Swaps in a nanobody designed against a Dabb family protein

The target is a Dabb family protein from Verrucomicrobiota.

Target sequence: MPRVKHIAFFKFKADRTPEQIAGVWRVIEDLPKRIPGILDLTWGVNNSTEGLSQGFTHSFVMLFESVAARDAYLPHPIHQEAVGLVVPHLESVVVCDHEV

Starting nanobody, numbered sequentially along the chain: QVQLQESGGGLVQAGGSLRLSCAAAGRTSSIKNMGWFRQAPGKEREFVGTMFLSDGKTYYADSVKGRFIISRDNAKNTVYLQMNSLKPEDTAVYYCAALSIDRSTNSVYYYWGQGTQVTVSS

Here is the predicted structure of the unmutated complex.
């Protein structure tokens, strides 16, 4: 069964403080501990120098054990809780999911 | 822009039932899902449940599963939370919440209502 990478890029609202942004990442970092089927999570600050970032300052990569695990994650109550805590801080988000 | 208004909160005895309503106004066609969070004094706001408007599927936190039911009117502008078998632990301010996506700008929006108090007495 193929694994799935779930990749998201975040652009934060201009008036968000570093403390508010750190709070977002504390919520996201906790997801693998609470939701089954997440094998790994990494995230970071965008340090690209190519001029192709379009204002996206952060990203995460989440590795799911299967397509089914990724599909169960999206409506999962704990993920929906995280959406309500995270999205108010975002101006926009771009997502790419692919099998590995 | 979307505005959300909750109603139906109040005082109820343990074991009782209460029904909350959330009316959505404005650009409601962009709403992906509508649902409920709650916040008890001194605690973090927590997820209760949501309904995806495209297919009507509902999802609930474990603490309320089997007791709370989300439904909607046919116009899809009002979502309800039927709360049965209420416990003192359900006492909280209940907030309606909606996730909206603007595909043309790739923007995401999360809207909150003002909240309605539910108090469950023992």

Every structure and binding outcome here is a computed prediction, and nothing has been measured.

Q: The starting design is the parent. What does p.Ser107Thr/p.Tyr110Leu do in its CDR3?

A: Predicted binding is greatly reduced. In the parent, Ser107 only grazes target Glu91 and Ser92, while Tyr110 lies against Val83, Gly84, Val87 and Pro88, a nonpolar patch on a target helix. The variant has no reliable pose. Leucine may cover that patch less well than a flat ring, but either swap could be responsible.

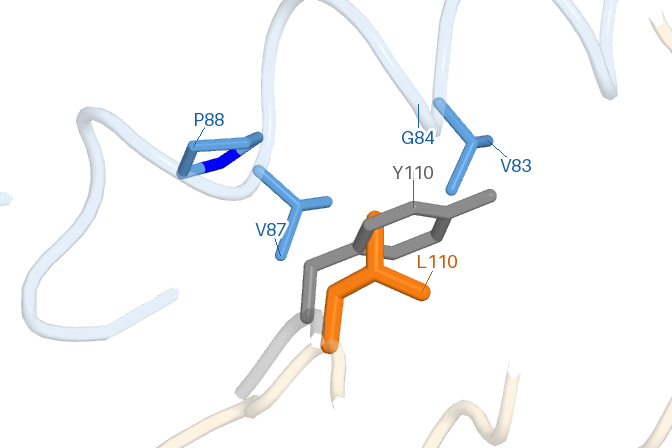
p.Tyr110Leu beside target Val83, Gly84, Val87 and Pro88, with the old side chain gray, the new one orange and target residues blue. The close-ups each come from a single predicted structure, whose polar contacts are dashed; some don't hold up in repeat predictions, and the text doesn't count them.

Q: How does p.Tyr109Ser/p.Tyr110Arg, also in CDR3, fare?

A: It underperforms badly in silico, and no dependable complex emerges. Binder Tyr109 merely brushes target Val87, whereas Tyr110 covers the nonpolar patch. A charged arginine seems ill suited there, though the swaps are not separated.

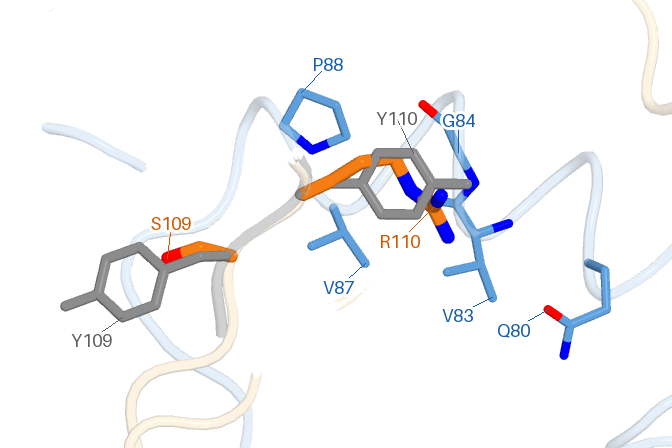
p.Tyr109Ser/p.Tyr110Arg laid onto the parent's pose, near target Val83, Gly84, Val87 and Pro88.

Q: What follows from p.Asn106His/p.Tyr110Phe in CDR3?

A: Predicted binding is weaker. Binder Asn106 hydrogen-bonds to the backbone of target strand residue Val93, and His106 makes a backbone-to-backbone bond with it. Phe110 lacks tyrosine's hydroxyl but covers the same patch. With these contacts preserved, the cause of the decline is unclear.

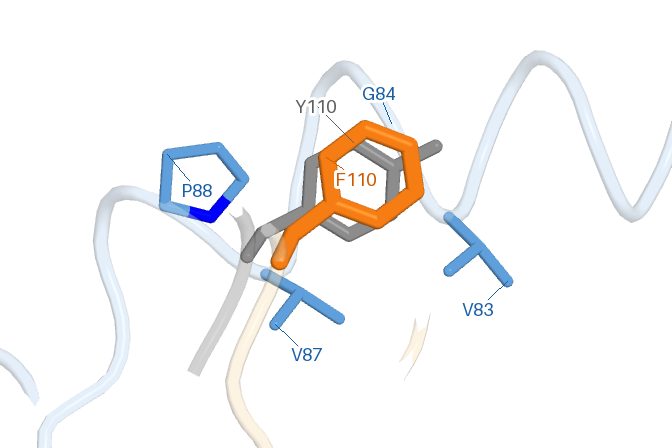
p.Tyr110Phe beside target Val83, Gly84, Val87 and Pro88.

Q: What is the effect of p.Tyr59Asp in CDR2?

A: The swap is computed to be highly unfavorable. The parent's Tyr59 rests on Pro75 in a target loop, and with aspartate the complex cannot be modelled reliably. Proline's nonpolar ring probably offers a carboxylate nothing in return for the water it loses.

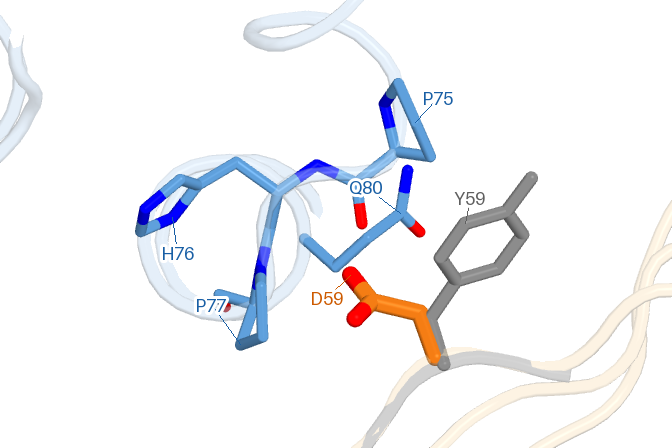
p.Tyr59Asp laid onto the parent's pose, near target Pro75, His76, Pro77 and Gln80.

Q: How does p.Ser107Val in CDR3 compare with the parent?

A: Predicted binding is much weaker, and the pose becomes uncertain. Serine's faint contact with target Glu91 and Ser92 hardly explains this. Valine branches at its beta carbon, like the threonine tried earlier, so the binder's loop may tolerate that shape poorly.

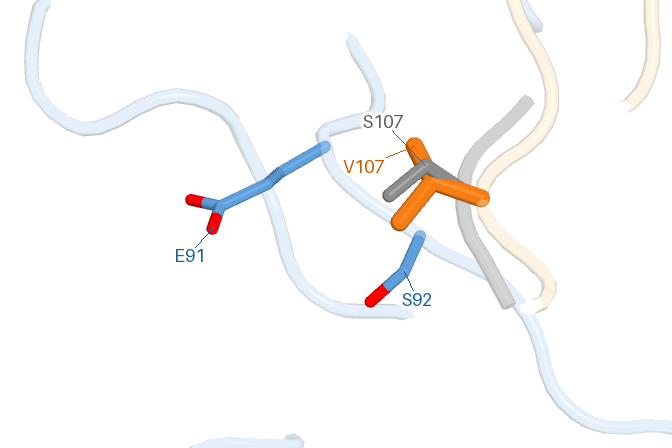
p.Ser107Val laid onto the parent's pose, near target Glu91 and Ser92.

Q: What happens with p.Tyr109Arg in CDR3?

A: Predicted binding is sharply reduced, with no convincing placement of the binder. Tyr109 only skims target Val87, so lost packing is an unlikely explanation. A long, positively charged side chain may be unwelcome beside the nonpolar patch.

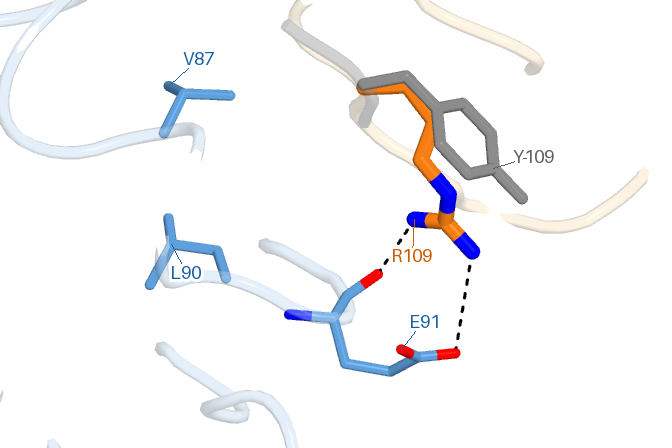
p.Tyr109Arg near target Val87, Leu90 and Glu91.

Q: What does p.Thr50Ile do in CDR2?

A: It strongly underperforms in silico. Binder Thr50 sits against Gln80 on the target helix, while the variant finds no trustworthy pose. Isoleucine keeps the branching but adds bulk and drops the hydroxyl, and either change could matter beside a polar glutamine.

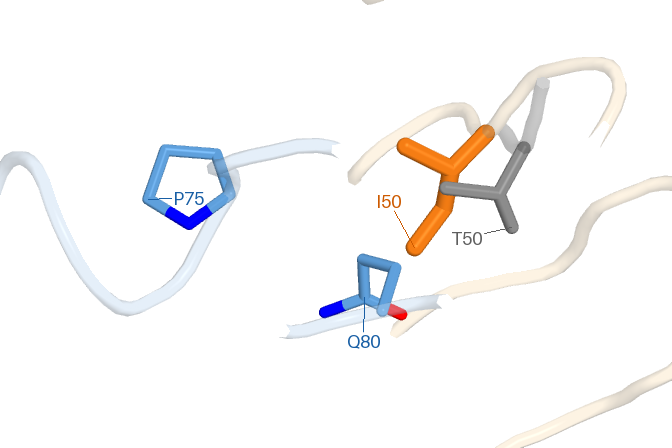
p.Thr50Ile near target Pro75 and Gln80.

Q: And p.Thr50Leu?

A: This is also computed to be very unfavorable, again without a reliable complex. Moving the branch outward does not help, which suggests that the site against target Gln80 prefers something small, polar or both.

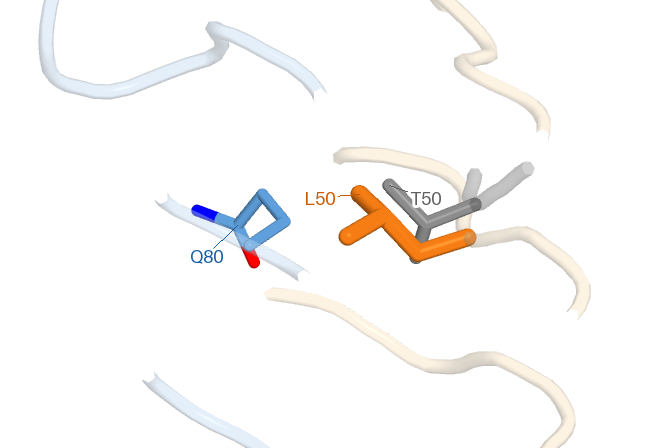
p.Thr50Leu beside target Gln80.

Q: What comes of p.Tyr59Val/p.Val108Ile, spanning CDR2 and CDR3?

A: Predicted binding is improved, and this variant becomes the parent. Binder Val59 keeps the contact with target Pro75, so a ring appears unnecessary there. Binder Ile108 retains valine's contacts with target Val87 and Val93 and also reaches Ser92. Its extra carbon may fill the space between helix and strand, but neither swap can take the credit alone.

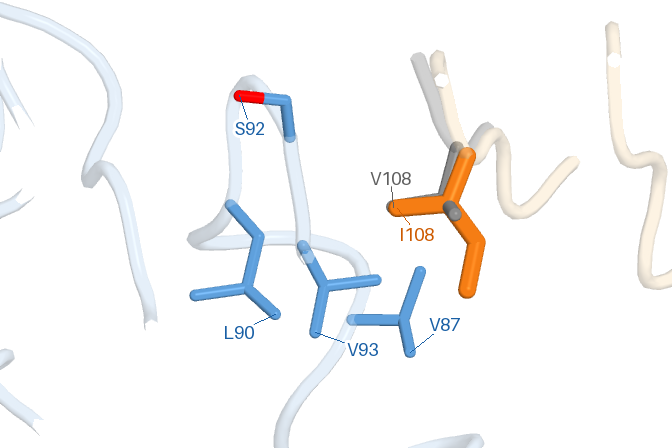
p.Val108Ile among target Val87, Leu90, Ser92 and Val93.

Q: How does p.Thr50Val/p.Tyr110Phe fare against this parent?

A: Predicted binding is far weaker. Each swap removes a hydroxyl while roughly preserving shape. Binder Val50 still meets target Gln80, and Phe110 still covers its patch, but binder Phe37 loses contact with target Glu81 and binder Leu99 with target Val83. The binder may sit differently, though the trial cannot show which swap is responsible.

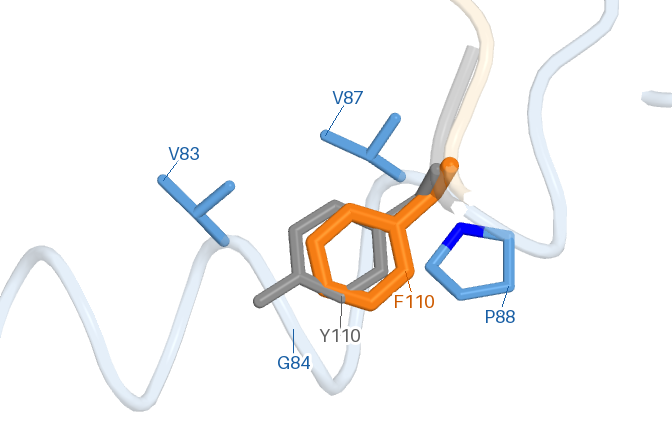
p.Tyr110Phe against target Val83, Gly84, Val87 and Pro88.

Q: What does p.Phe52Ile/p.Asn106Leu do across CDR2 and CDR3?

A: The pair is computed to be strongly unfavorable and leaves the pose unresolved. In this parent, Phe52 presses against target Pro75 and Gln80, while Asn106 only brushes target Ser92, Val93 and Val94. Losing the broad aromatic face is the likelier cause, but this trial does not isolate it.

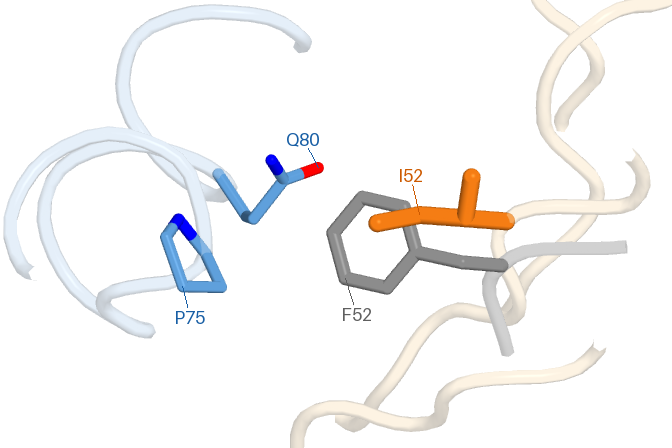
p.Phe52Ile near target Pro75 and Gln80.

Q: What is the result of p.Tyr109Asn in CDR3?

A: It outperforms the parent in silico and is carried forward. Like tyrosine, binder Asn109 makes only glancing contact with target Val87, so the contacts do not explain the gain. A compact, neutral side chain may suit the loop better than tyrosine or arginine.

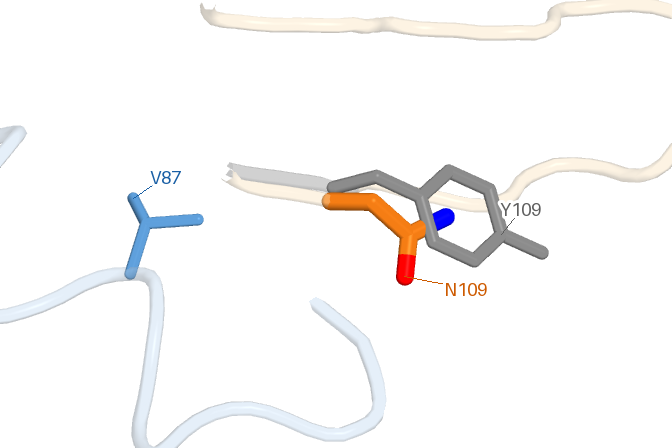
p.Tyr109Asn near target Val87.

Q: What does p.Tyr110Lys do to this parent's CDR3?

A: Predicted binding is heavily reduced, and no credible pose remains. Lysine replaces the ring lying over target Val83, Gly84, Val87 and Pro88 with a flexible chain, whose charge presumably finds no partner on that patch.

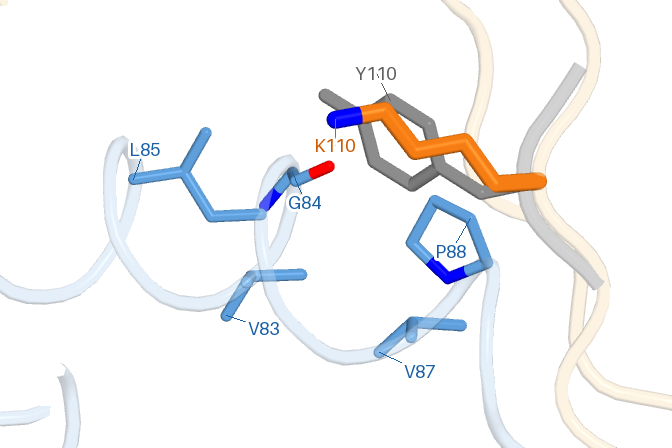
p.Tyr110Lys laid onto the parent's pose, near target Val83, Gly84, Leu85, Val87 and Pro88.

Q: How about p.Tyr110Pro?

A: It falls far below the parent in silico, with no dependable pose. Proline is nonpolar but probably too short to span the target's patch, and it also constrains the binder's backbone.

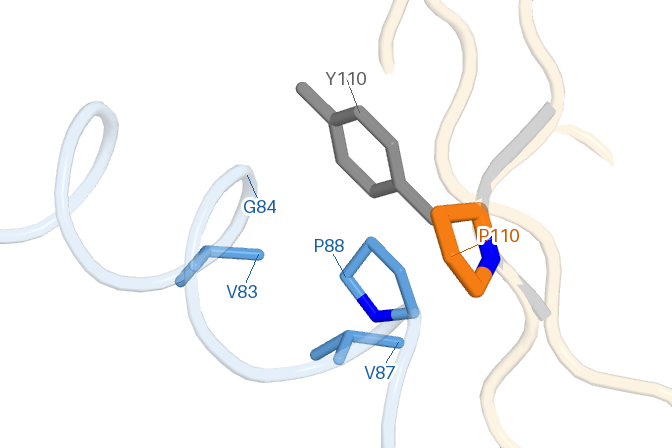
p.Tyr110Pro laid onto the parent's pose, near target Val83, Gly84, Val87 and Pro88.

Q: What about p.Tyr110His?

A: Predicted binding is again much weaker, and the binder's placement is uncertain. Histidine is aromatic, but its smaller, more polar ring seems a poor match for the target's valines and proline.

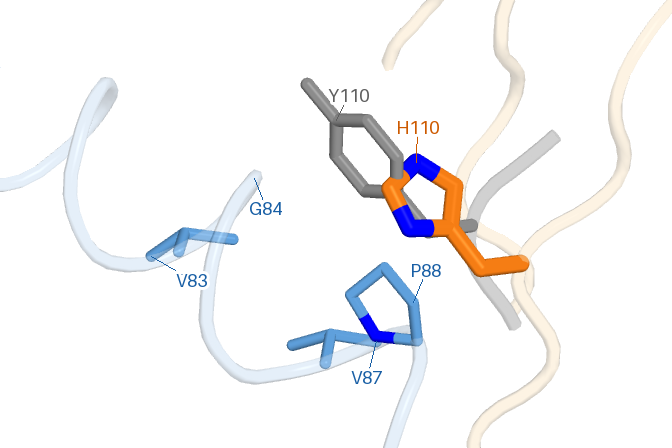
p.Tyr110His near target Val83, Gly84, Val87 and Pro88.

Q: And p.Tyr110Trp?

A: Predicted binding is reduced, though less severely than with lysine, proline or histidine. Binder Trp110 keeps tyrosine's contacts with target Val83, Gly84, Val87 and Pro88. Glycine has no side chain, which plausibly leaves room for a broad ring to lie against the helix. The contacts do not reveal why tyrosine does better.

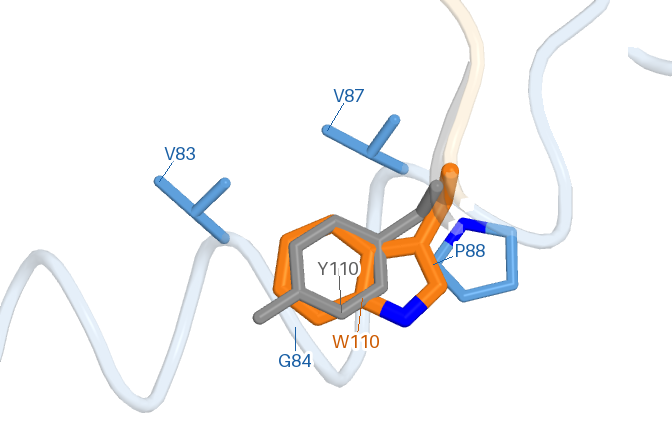
p.Tyr110Trp against target Val83, Gly84, Val87 and Pro88.

Q: What does p.Asn106Leu do by itself?

A: Predicted binding is essentially unchanged, and the parent stays. Neither asparagine nor leucine at this CDR3 position holds a steady contact with the target. This points to p.Phe52Ile as the damaging half of the earlier pair, although that trial had a different parent.

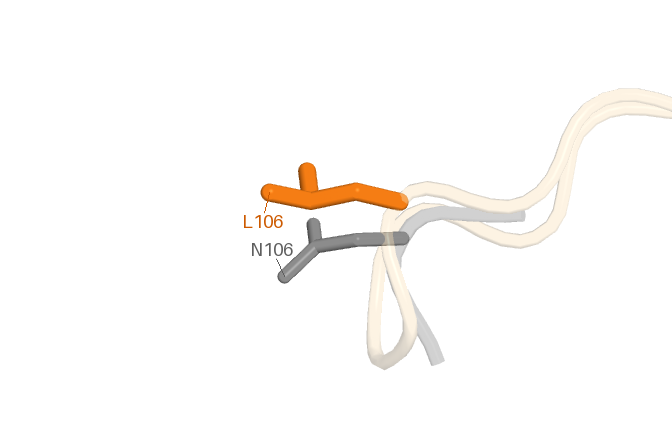
p.Asn106Leu, with no target residue close enough to be drawn.

Q: What is the effect of p.Ile108Leu in CDR3?

A: The swap is computed to be about neutral and is not kept. Leucine, like isoleucine in this parent, nestles against target Val87 and Val93, so either shape seems to fit. Binder Phe47 gains a backbone hydrogen bond to target Glu81, without a clear predicted benefit.

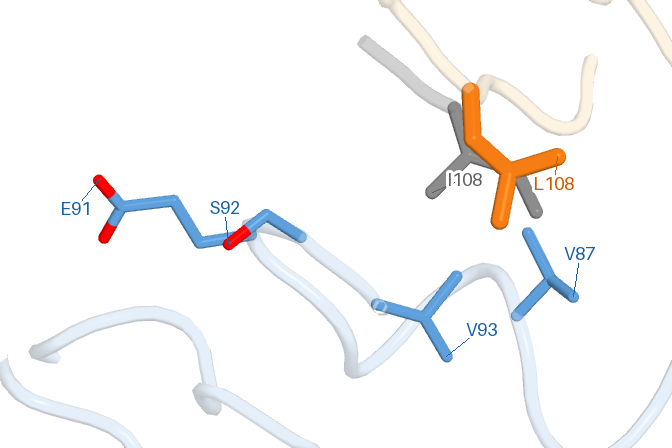
p.Ile108Leu among target Val87, Glu91, Ser92 and Val93.

The best design overall carries p.Tyr59Val/p.Val108Ile/p.Tyr109Asn. Its predicted binding is much stronger than the starting design's, and its interface is modelled with moderate confidence.

Final sequence: QVQLQESGGGLVQAGGSLRLSCAAAGRTSSIKNMGWFRQAPGKEREFVGTMFLSDGKTVYADSVKGRFIISRDNAKNTVYLQMNSLKPEDTAVYYCAALSIDRSTNSINYYWGQGTQVTVSS

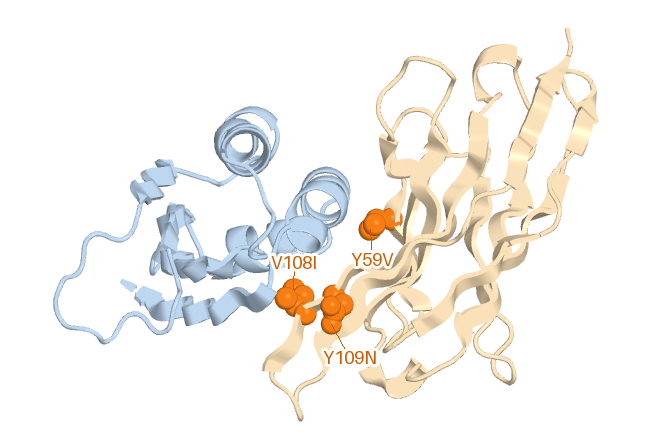
The whole final complex, with the target pale blue, the binder pale orange and side chains that differ from the start as orange spheres.

The predictions favor a binder that covers the target's helical surface from Pro77 to Pro88 with mostly nonpolar side chains. At one end, binder Tyr110 lies over Val83, Gly84, Val87 and Pro88, and no replacement tried matches it. Nearby, binder position 108 suits isoleucine or leucine against target Val87 and Val93, and binder Leu99 meets target Val83.

At the other end, the predictions favor keeping the small, polar Thr50 against target Gln80 and probably the aromatic Phe52 against Pro75 and Gln80. Binder position 59 accepts a nonpolar valine beside target Pro75 and Pro77. In the final model, framework Phe47 rests on target Pro77, Gln80 and Glu81, and CDR1 Asn33 hydrogen-bonds to Gln80, though neither binder residue is varied in the trials.

Among binder positions with little target contact, the predictions favor serine at 107 and asparagine at 109, while 106 tolerates leucine. They disfavor aspartate at 59, larger nonpolar side chains at 50, valine at 107, arginine at 109, and charged or smaller side chains at 110.